# Fitting a minibinder to a GIY-YIG domain

How do you grip a surface that is both oily and polar? The site on this GIY-YIG catalytic domain protein from Neisseria shayeganii mixes leucines, valines and alanines with charged side chains and exposed backbone. A binder has to cover the hydrocarbon without leaving polar groups stranded, cut off from water and lacking a partner.

Target sequence: MAEAANQWCVYLIRCADDTFYCGISNRPALRWAAHCAGQAARYTRSRGVKEMRLLSVGLSRSAAGREEWRIKQLNRQQKQLLWAAVVETDRIWRQEA

Starting design, a helical minibinder of 89 residues: QREREARRLIARLRRILRKLRKSPAGHIARNIDSRLDFAERNGMPPSAIAEIIREMARNPEFIELLKKARKENPEAIDALLEFLREAAQ

Here is the predicted structure of the unmutated complex.
């Protein structure tokens, strides 16, 4: 019996022009590879990508979607604040369970 | 001893975040709470969580961005900045 698989994350991508793209995925490494290859979104393809950070992890698909919607409402400085709050130790602990 | 100190640090942060969630700057509080919840749910010990908090507190970009957001909730942001300054020591 599966609860809505709580494997979804909400991520930000810092683009080459220092704008931010927000998305969700249940396979963030594959999603990052697709963005790097220009095969995930027109926005990130046209601007180029520098880095992806996971803002939230372990969410249901619907919870990730709701959080994505909230983050997309934010201005660049607010997204930058969320970005800066994700630290190196945090990234290490989130990579693999 | 270390775990007890870490739990107290986390509890102090959670109280500050509760105040901040009630403001235009609540998005950062929601996000930090969510990350703490995930860490706890996945068995990260309080001392490891406290280290994440200290690393955040030592990140100059994060601190400067919080200062820029101060106008949105001066009292809660000032409390958070004071907490982070103490945690960075």
């Amino acid at each position: 019996m599966a609860e809505a698989a709580n494997q979804w994350c909400v991520y930000l991508i810092r683009c080459a022009d220092d704008t931010f793209y927000c998305g969700i995925s249940n396979r963030p490494a594959l999603r990052w590879a697709a963005h790097c290859a220009g095969q995930a979104a027109r926005y990130t393809r046209s601007r180029g990508v520098k880095e992806m950070r996971l803002l939230s992890v372990g969410l249901s698909r619907s919870a990730a979607g709701r959080e994505e919607w909230r983050i997309k409402q934010l201005n660049r400085q607010q997204k930058q604040l969320l970005w800066a709050a994700v630290v190196e130790t945090d990234r290490i602990w989130r990579q693999e369970a | 001893q270390r775990e007890r100190e870490a739990r107290r640090l986390i509890a102090r942060l959670r109280r500050i975040l509760r105040k901040l969630r009630k403001s235009p700057a609540g998005h950062i509080a929601r996000n930090i709470d969510s990350r703490l919840d995930f860490a706890e749910r996945n068995g990260m010990p309080p001392s490891a969580i406290a280290e994440i908090i200290r690393e955040m507190a030592r990140n100059p970009e994060f601190i400067e961005l919080l200062k820029k957001a101060r106008k949105e909730n001066p009292e809660a942001i000032d409390a958070l900045l004071e907490f982070l300054r103490e945690a960075a020591q």

The binder's second, third and fourth helices face a helical stretch of the target around L81 to A85, and its second helix also reaches the target strand at L55 to G58. Each round makes a few swaps in the best design so far, called the parent. All structures and effects on binding here are a model's predictions, not measurements.

Round 1. Is the target predicted to be bound less tightly after R35Q, M44I, M56I and F62G? Result: Yes, much less tightly. The model cannot settle on a placement for the variant. In the parent, R35 forms a salt bridge with target D90, M44 touches target W93, M56 rests on target A85, and F62 covers target L81, A84 and A85. Glycine leaves nothing to replace that ring and tends to destabilize helices, making it a plausible culprit among the four.

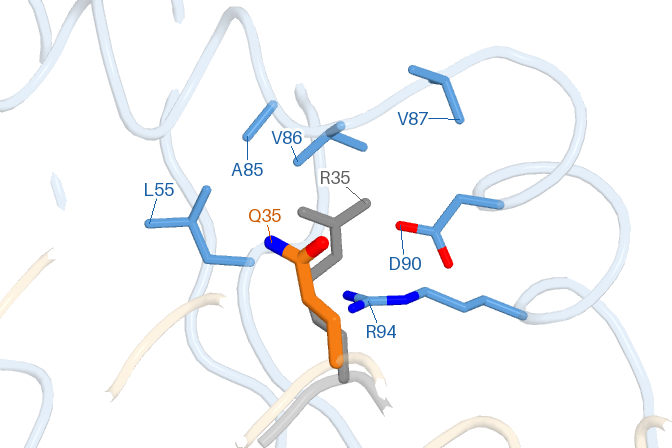
R35Q overlaid on the parent's pose near target V86, D90 and R94, with the old side chain gray, the new one orange and target residues blue. Here and below, any dashes link polar atoms that lie close in one sampled model; a bond that most other predictions lack is treated as absent in the text.

Round 2. Is it correct to say that the E55M, L65M variant outperforms the parent in predicted binding? Result: Incorrect; it underperforms badly. No reliable complex emerges. The parent's E55 hydrogen bonds to target E88 and T89, which methionine cannot do in the same way. Its L65 lies against target Q80 and L81, where a more flexible chain may fit less snugly.

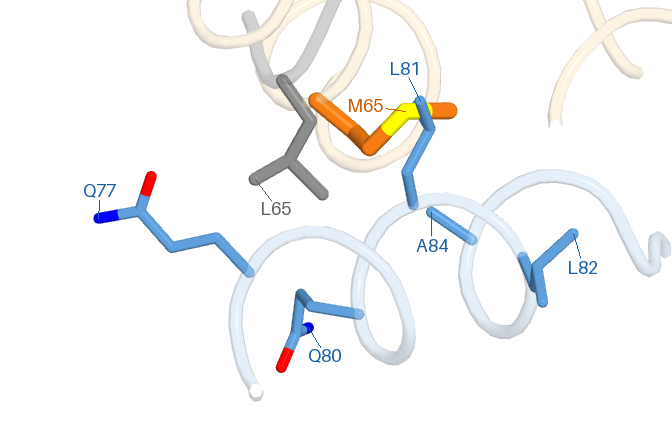
L65M overlaid on the parent's pose beside target Q80 and L81.

Round 3. Up, down or flat: how do E55S and E72D affect predicted binding? Result: Down, sharply. Serine still touches target V87 but gives up the hydrogen bonds to target E88 and T89, while D72 loses a faint contact with target Q78. The binder's second helix gains hydrogen bonds along the target strand, yet its I28 leaves target L81. Shortening these side chains may let the binder slip into a poorer fit.

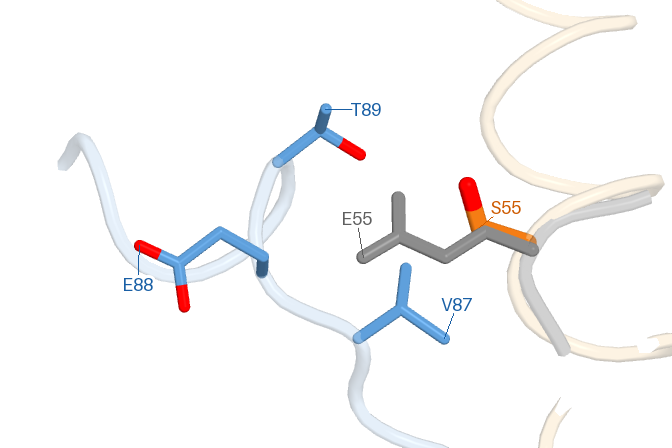
E55S beside target V87, E88 and T89.

Round 4. Is the target predicted to be bound less tightly after H27Q, N31V, R35Q and F62L? Result: No, more tightly, and this variant becomes the parent. Position 27 trades contacts with target L74 and Q78 for a hydrogen bond to target E67 and contact with target I71. V31 replaces a polar side chain with hydrocarbon against target L55 and L82, a natural match. Q35 stays on target V86, giving up the salt bridge to target D90 but also removing a positive charge near target R94. L62 still covers target A84 and A85, and the binder's K68 and E72 now engage target Q77 and Q78. The four swaps share the credit, though R35Q is evidently compatible with a gain despite round 1.

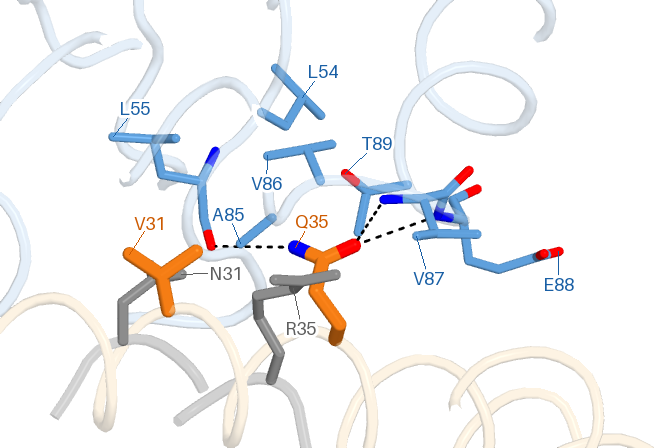
R35Q and N31V near target L55, A85 and V86.

Round 5. Does the R18E, I28L, Q35N, M56L variant outperform the parent in predicted binding? Result: No; it underperforms. Position 18 makes no lasting contact either way, and L28 keeps target L81 and L82. N35 leaves target V86 to hydrogen bond with target L55 and T89, while L56 adds contact with target A85. The binder's K68 and E72 both let go, which may outweigh the new contacts.

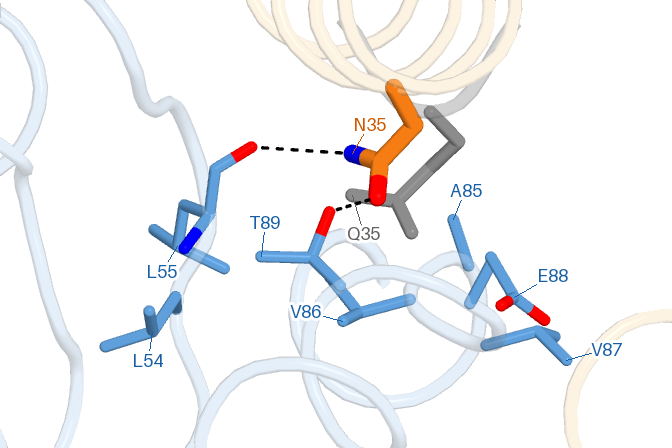
Q35N among target L55, V86 and T89.

Round 6. Up, down or flat: what do R30K and I32A do to predicted binding? Result: Down. Lysine preserves the positive charge near target R70, so any repulsion remains, and A32 loses a grazing contact with target A85. The binder's E55 gains a salt bridge to target R91, but its N59 and E61 lose their hold on target A84 and Q80. Since I32 hardly touches the target, its bulk may matter more for supporting the binder's own helices.

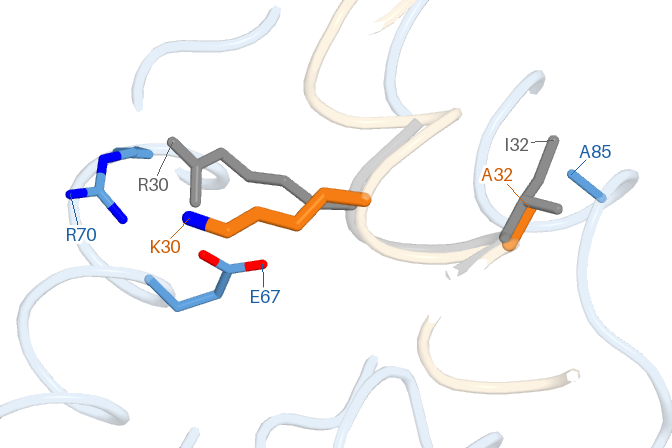
R30K and I32A with target E67, R70 and A85.

Round 7. Is the target expected to be held less tightly after Q27R, E61S, L65F and L66K? Result: Yes, far less tightly. The model finds no convincing arrangement, so explanations rest on the parent. There, E61 hydrogen bonds to target Q80, and L65 and L66 cover target L81. Serine may fall short, phenylalanine may crowd, and lysine brings charge to an oily spot. R27 could pair with target E67, but target R70 is also nearby.

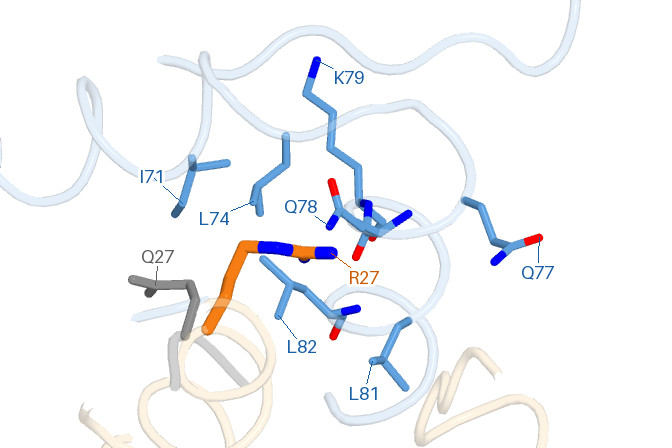
Q27R overlaid on the parent's pose near target I71, L74 and L82.

Round 8. Is it correct that R30Y, V31Y, N42W and N59W together beat the parent in predicted binding? Result: Incorrect; they fall far behind. Four large aromatic side chains arrive at once, and the docking becomes uncertain. Tyrosine may be too large for the place V31 occupies against target L55 and L82, and tryptophan is unlikely to reproduce N59's hydrogen bond to the backbone of target A84.

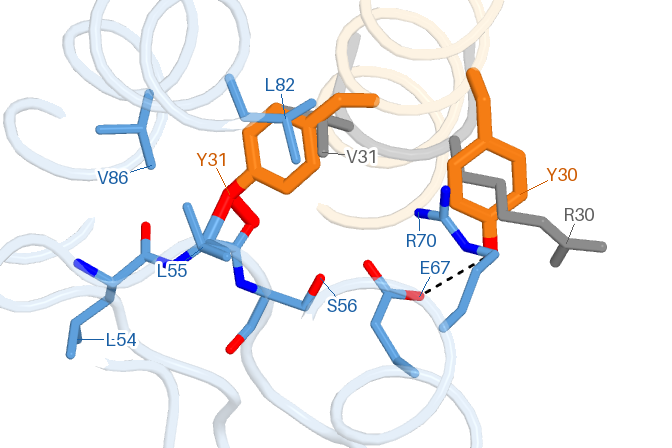
V31Y and R30Y near target L55, R70 and L82.

Round 9. Up, down or flat: where does predicted binding go with Q35I, E55R, L62M and L66F? Result: Down, a long way. The variant has no dependable binding position. Isoleucine removes the polar tip of Q35 beside target V86, and E55R reverses a charge next to target V87. The other swaps reshape the hydrocarbon covering target L81, A84 and A85. Their individual costs cannot be separated.

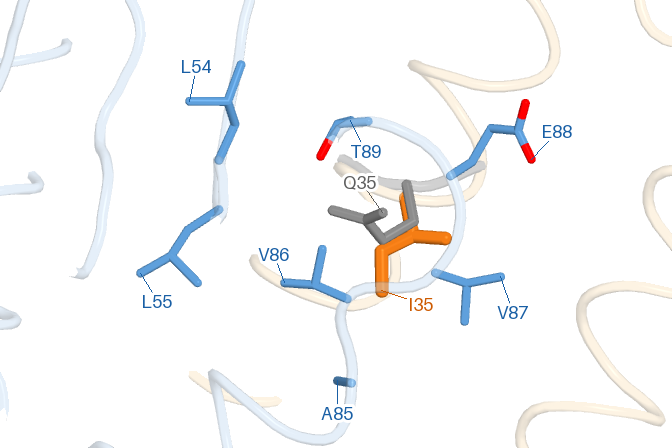
Q35I overlaid on the parent's pose near target A85, V86 and V87.

Round 10. Is the target predicted to be bound less tightly after Q35G, I52V, E61Q and L62F? Result: Yes, by a wide margin. The model cannot place this variant with confidence. Glycine removes the side chain touching target V86 and may loosen the binder's second helix. The swaps at 52 and 61, facing target V87 and Q80, are milder, and F62 was already accommodated in the starting design.

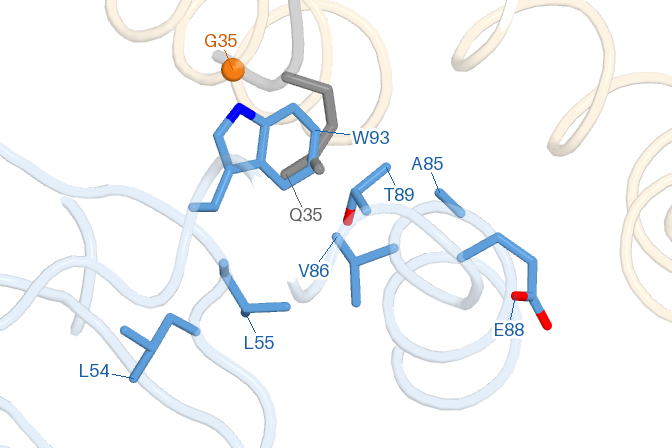
Q35G near target A85, V86 and E88.

Round 11. Does the I28L, I52R, L62V, E72L variant outperform the parent in predicted binding? Result: No; performance is on par, and the parent stays. L28 keeps target L81 and L82, and R52 still leans on target V87, presumably through its hydrocarbon stem. V62 retains target A84 but loses A85, which the binder's M56 now touches. L72 gives up the hydrogen bond to target Q78, while the binder's Q35 gains one to the backbone of target L54. Small gains and losses appear to cancel.

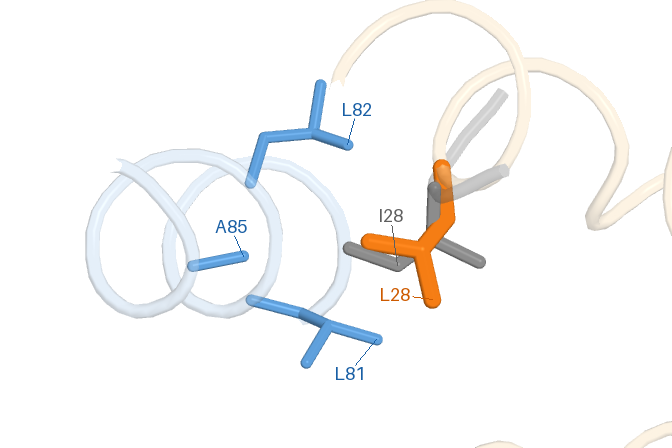
I28L beside target L81, L82 and A85.

Round 12. Up, down or flat: how does predicted binding respond to Q35E, F38L, L62Q and L65V? Result: Down, steeply. No trustworthy pose remains. E35 brings negative charge near target E88, and Q62 puts a polar group against target A84 and A85. The other two swaps shrink side chains that cover target V57 and L81. Any of these could contribute.

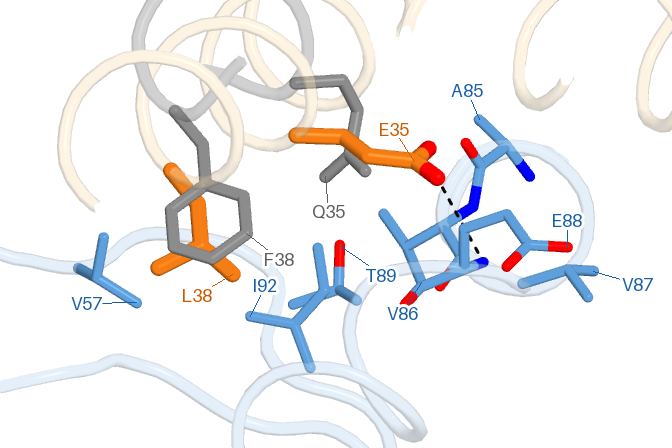
Q35E and F38L near target V57, V86 and E88.

Round 13. Is the target expected to be bound less tightly after Q27F, V31M, F38Y and L62F? Result: Yes, much less tightly. All four larger side chains find more to touch: F27 spreads over target L74, Q78, L81 and L82, M31 adds target A85, Y38 adds target I92, and F62 adds target L81. However, position 27 loses its hydrogen bond to target E67, and the binder's K68 and E72 disengage. Extra bulk may disturb the fit, though the contacts do not fully explain so large a drop.

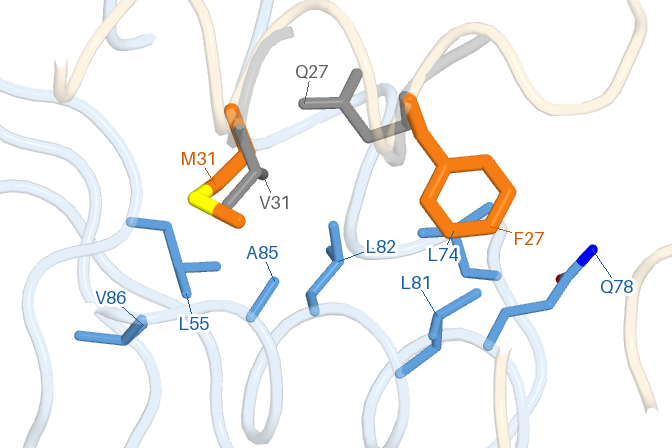
Q27F and V31M among target L55, L74, L81 and L82.

Round 14. Is it correct that the S34N, M44R variant outperforms the parent in predicted binding? Result: Correct; it outperforms the parent and replaces it. N34 keeps serine's contact with target S56 and adds a hydrogen bond to the backbone of target V57. M44 had no consistent partner, whereas R44 reaches from its loop to form a salt bridge with target E88. Both swaps pair up polar groups without sacrificing a contact, and either or both could explain the gain.

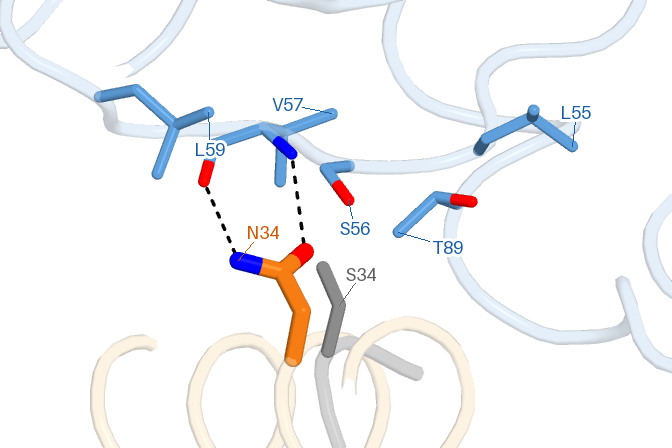
S34N beside target S56 and V57.

Round 15. Up, down or flat: how do N34D, Q35L, A39I and N59F change predicted binding? Result: Down, heavily. The model again cannot fix the binder's position. In the new parent, N34, Q35 and N59 all hydrogen bond to target backbone, with Q35 reaching A85, V87 and E88. Leucine and phenylalanine side chains cannot make such bonds, and aspartate cannot donate one. I39 also adds bulk beside target E88.

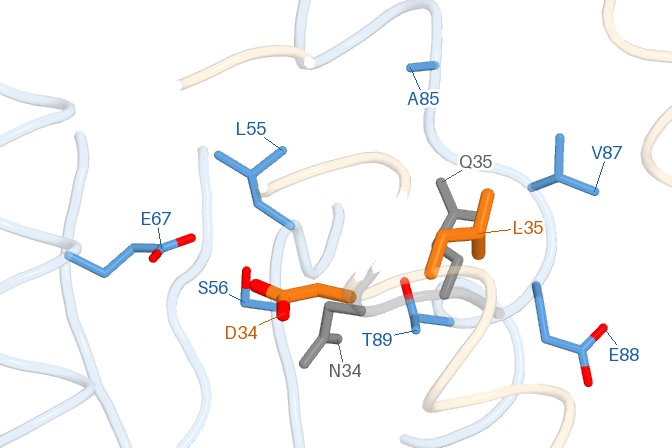
Q35L and N34D overlaid on the parent's pose near target S56, A85, V87 and E88.

Round 16. Is the target predicted to be bound less tightly after Q35M, F38A, N59I and L62M? Result: Yes, far less tightly. The placement is unresolved. The amides at 35 and 59 disappear, as does the F38 ring, which in this parent lies against target V57, E88, T89 and I92. Losing both hydrogen bonds and packing probably matters more than the conservative swap at 62.

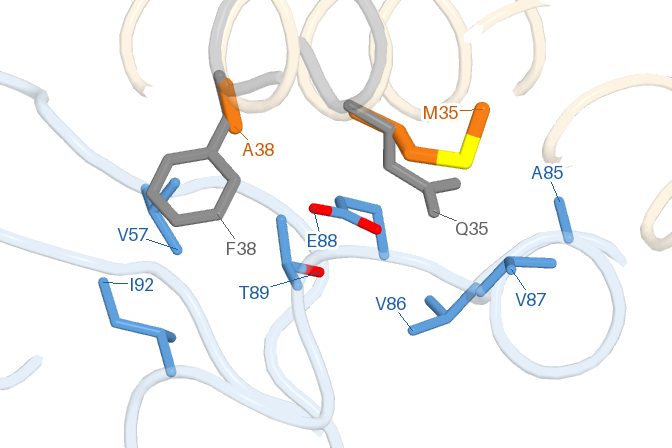
Q35M and F38A overlaid on the parent's pose near target V57, E88 and I92.

The best design is the round 14 variant, carrying H27Q, N31V, S34N, R35Q, M44R and F62L. Its modelled interface is confident, and its predicted binding is far better than the starting design's.

Final design: QREREARRLIARLRRILRKLRKSPAGQIARVIDNQLDFAERNGRPPSAIAEIIREMARNPELIELLKKARKENPEAIDALLEFLREAAQ

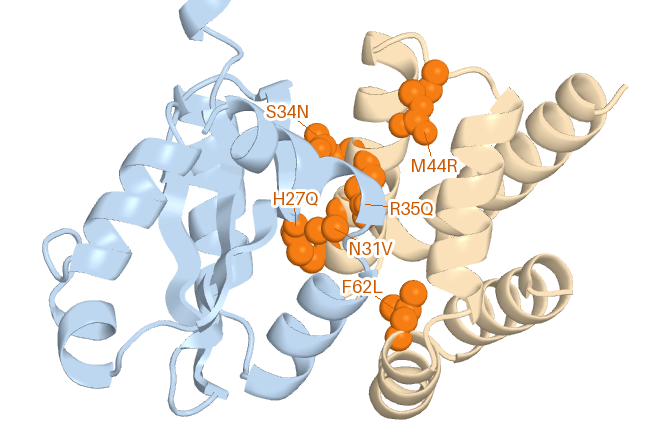
The final complex, with the target pale blue, the binder pale orange and side chains that differ from the start as orange spheres.

So what does this target want? The predictions favor moderately sized hydrophobic side chains at binder positions 28, 31, 62, 65 and 66, covering target L55, L81, L82, A84 and A85, plus the F38 ring over target V57 and I92. Around these they favor polar partners: Q27 for target E67, N34, Q35 and N59 for the target backbone, R44 for target E88, and E61 for target Q80. Binder positions 28, 52, 62 and 72 show some latitude.

The predictions discourage replacing the amides at 35 and 59 with hydrocarbon, putting glycine in the interface helices, placing polar groups on the oily patch, and adding several bulky side chains at once. Because every swap came with others, these are preferences for combinations, and the role of any single residue remains an inference.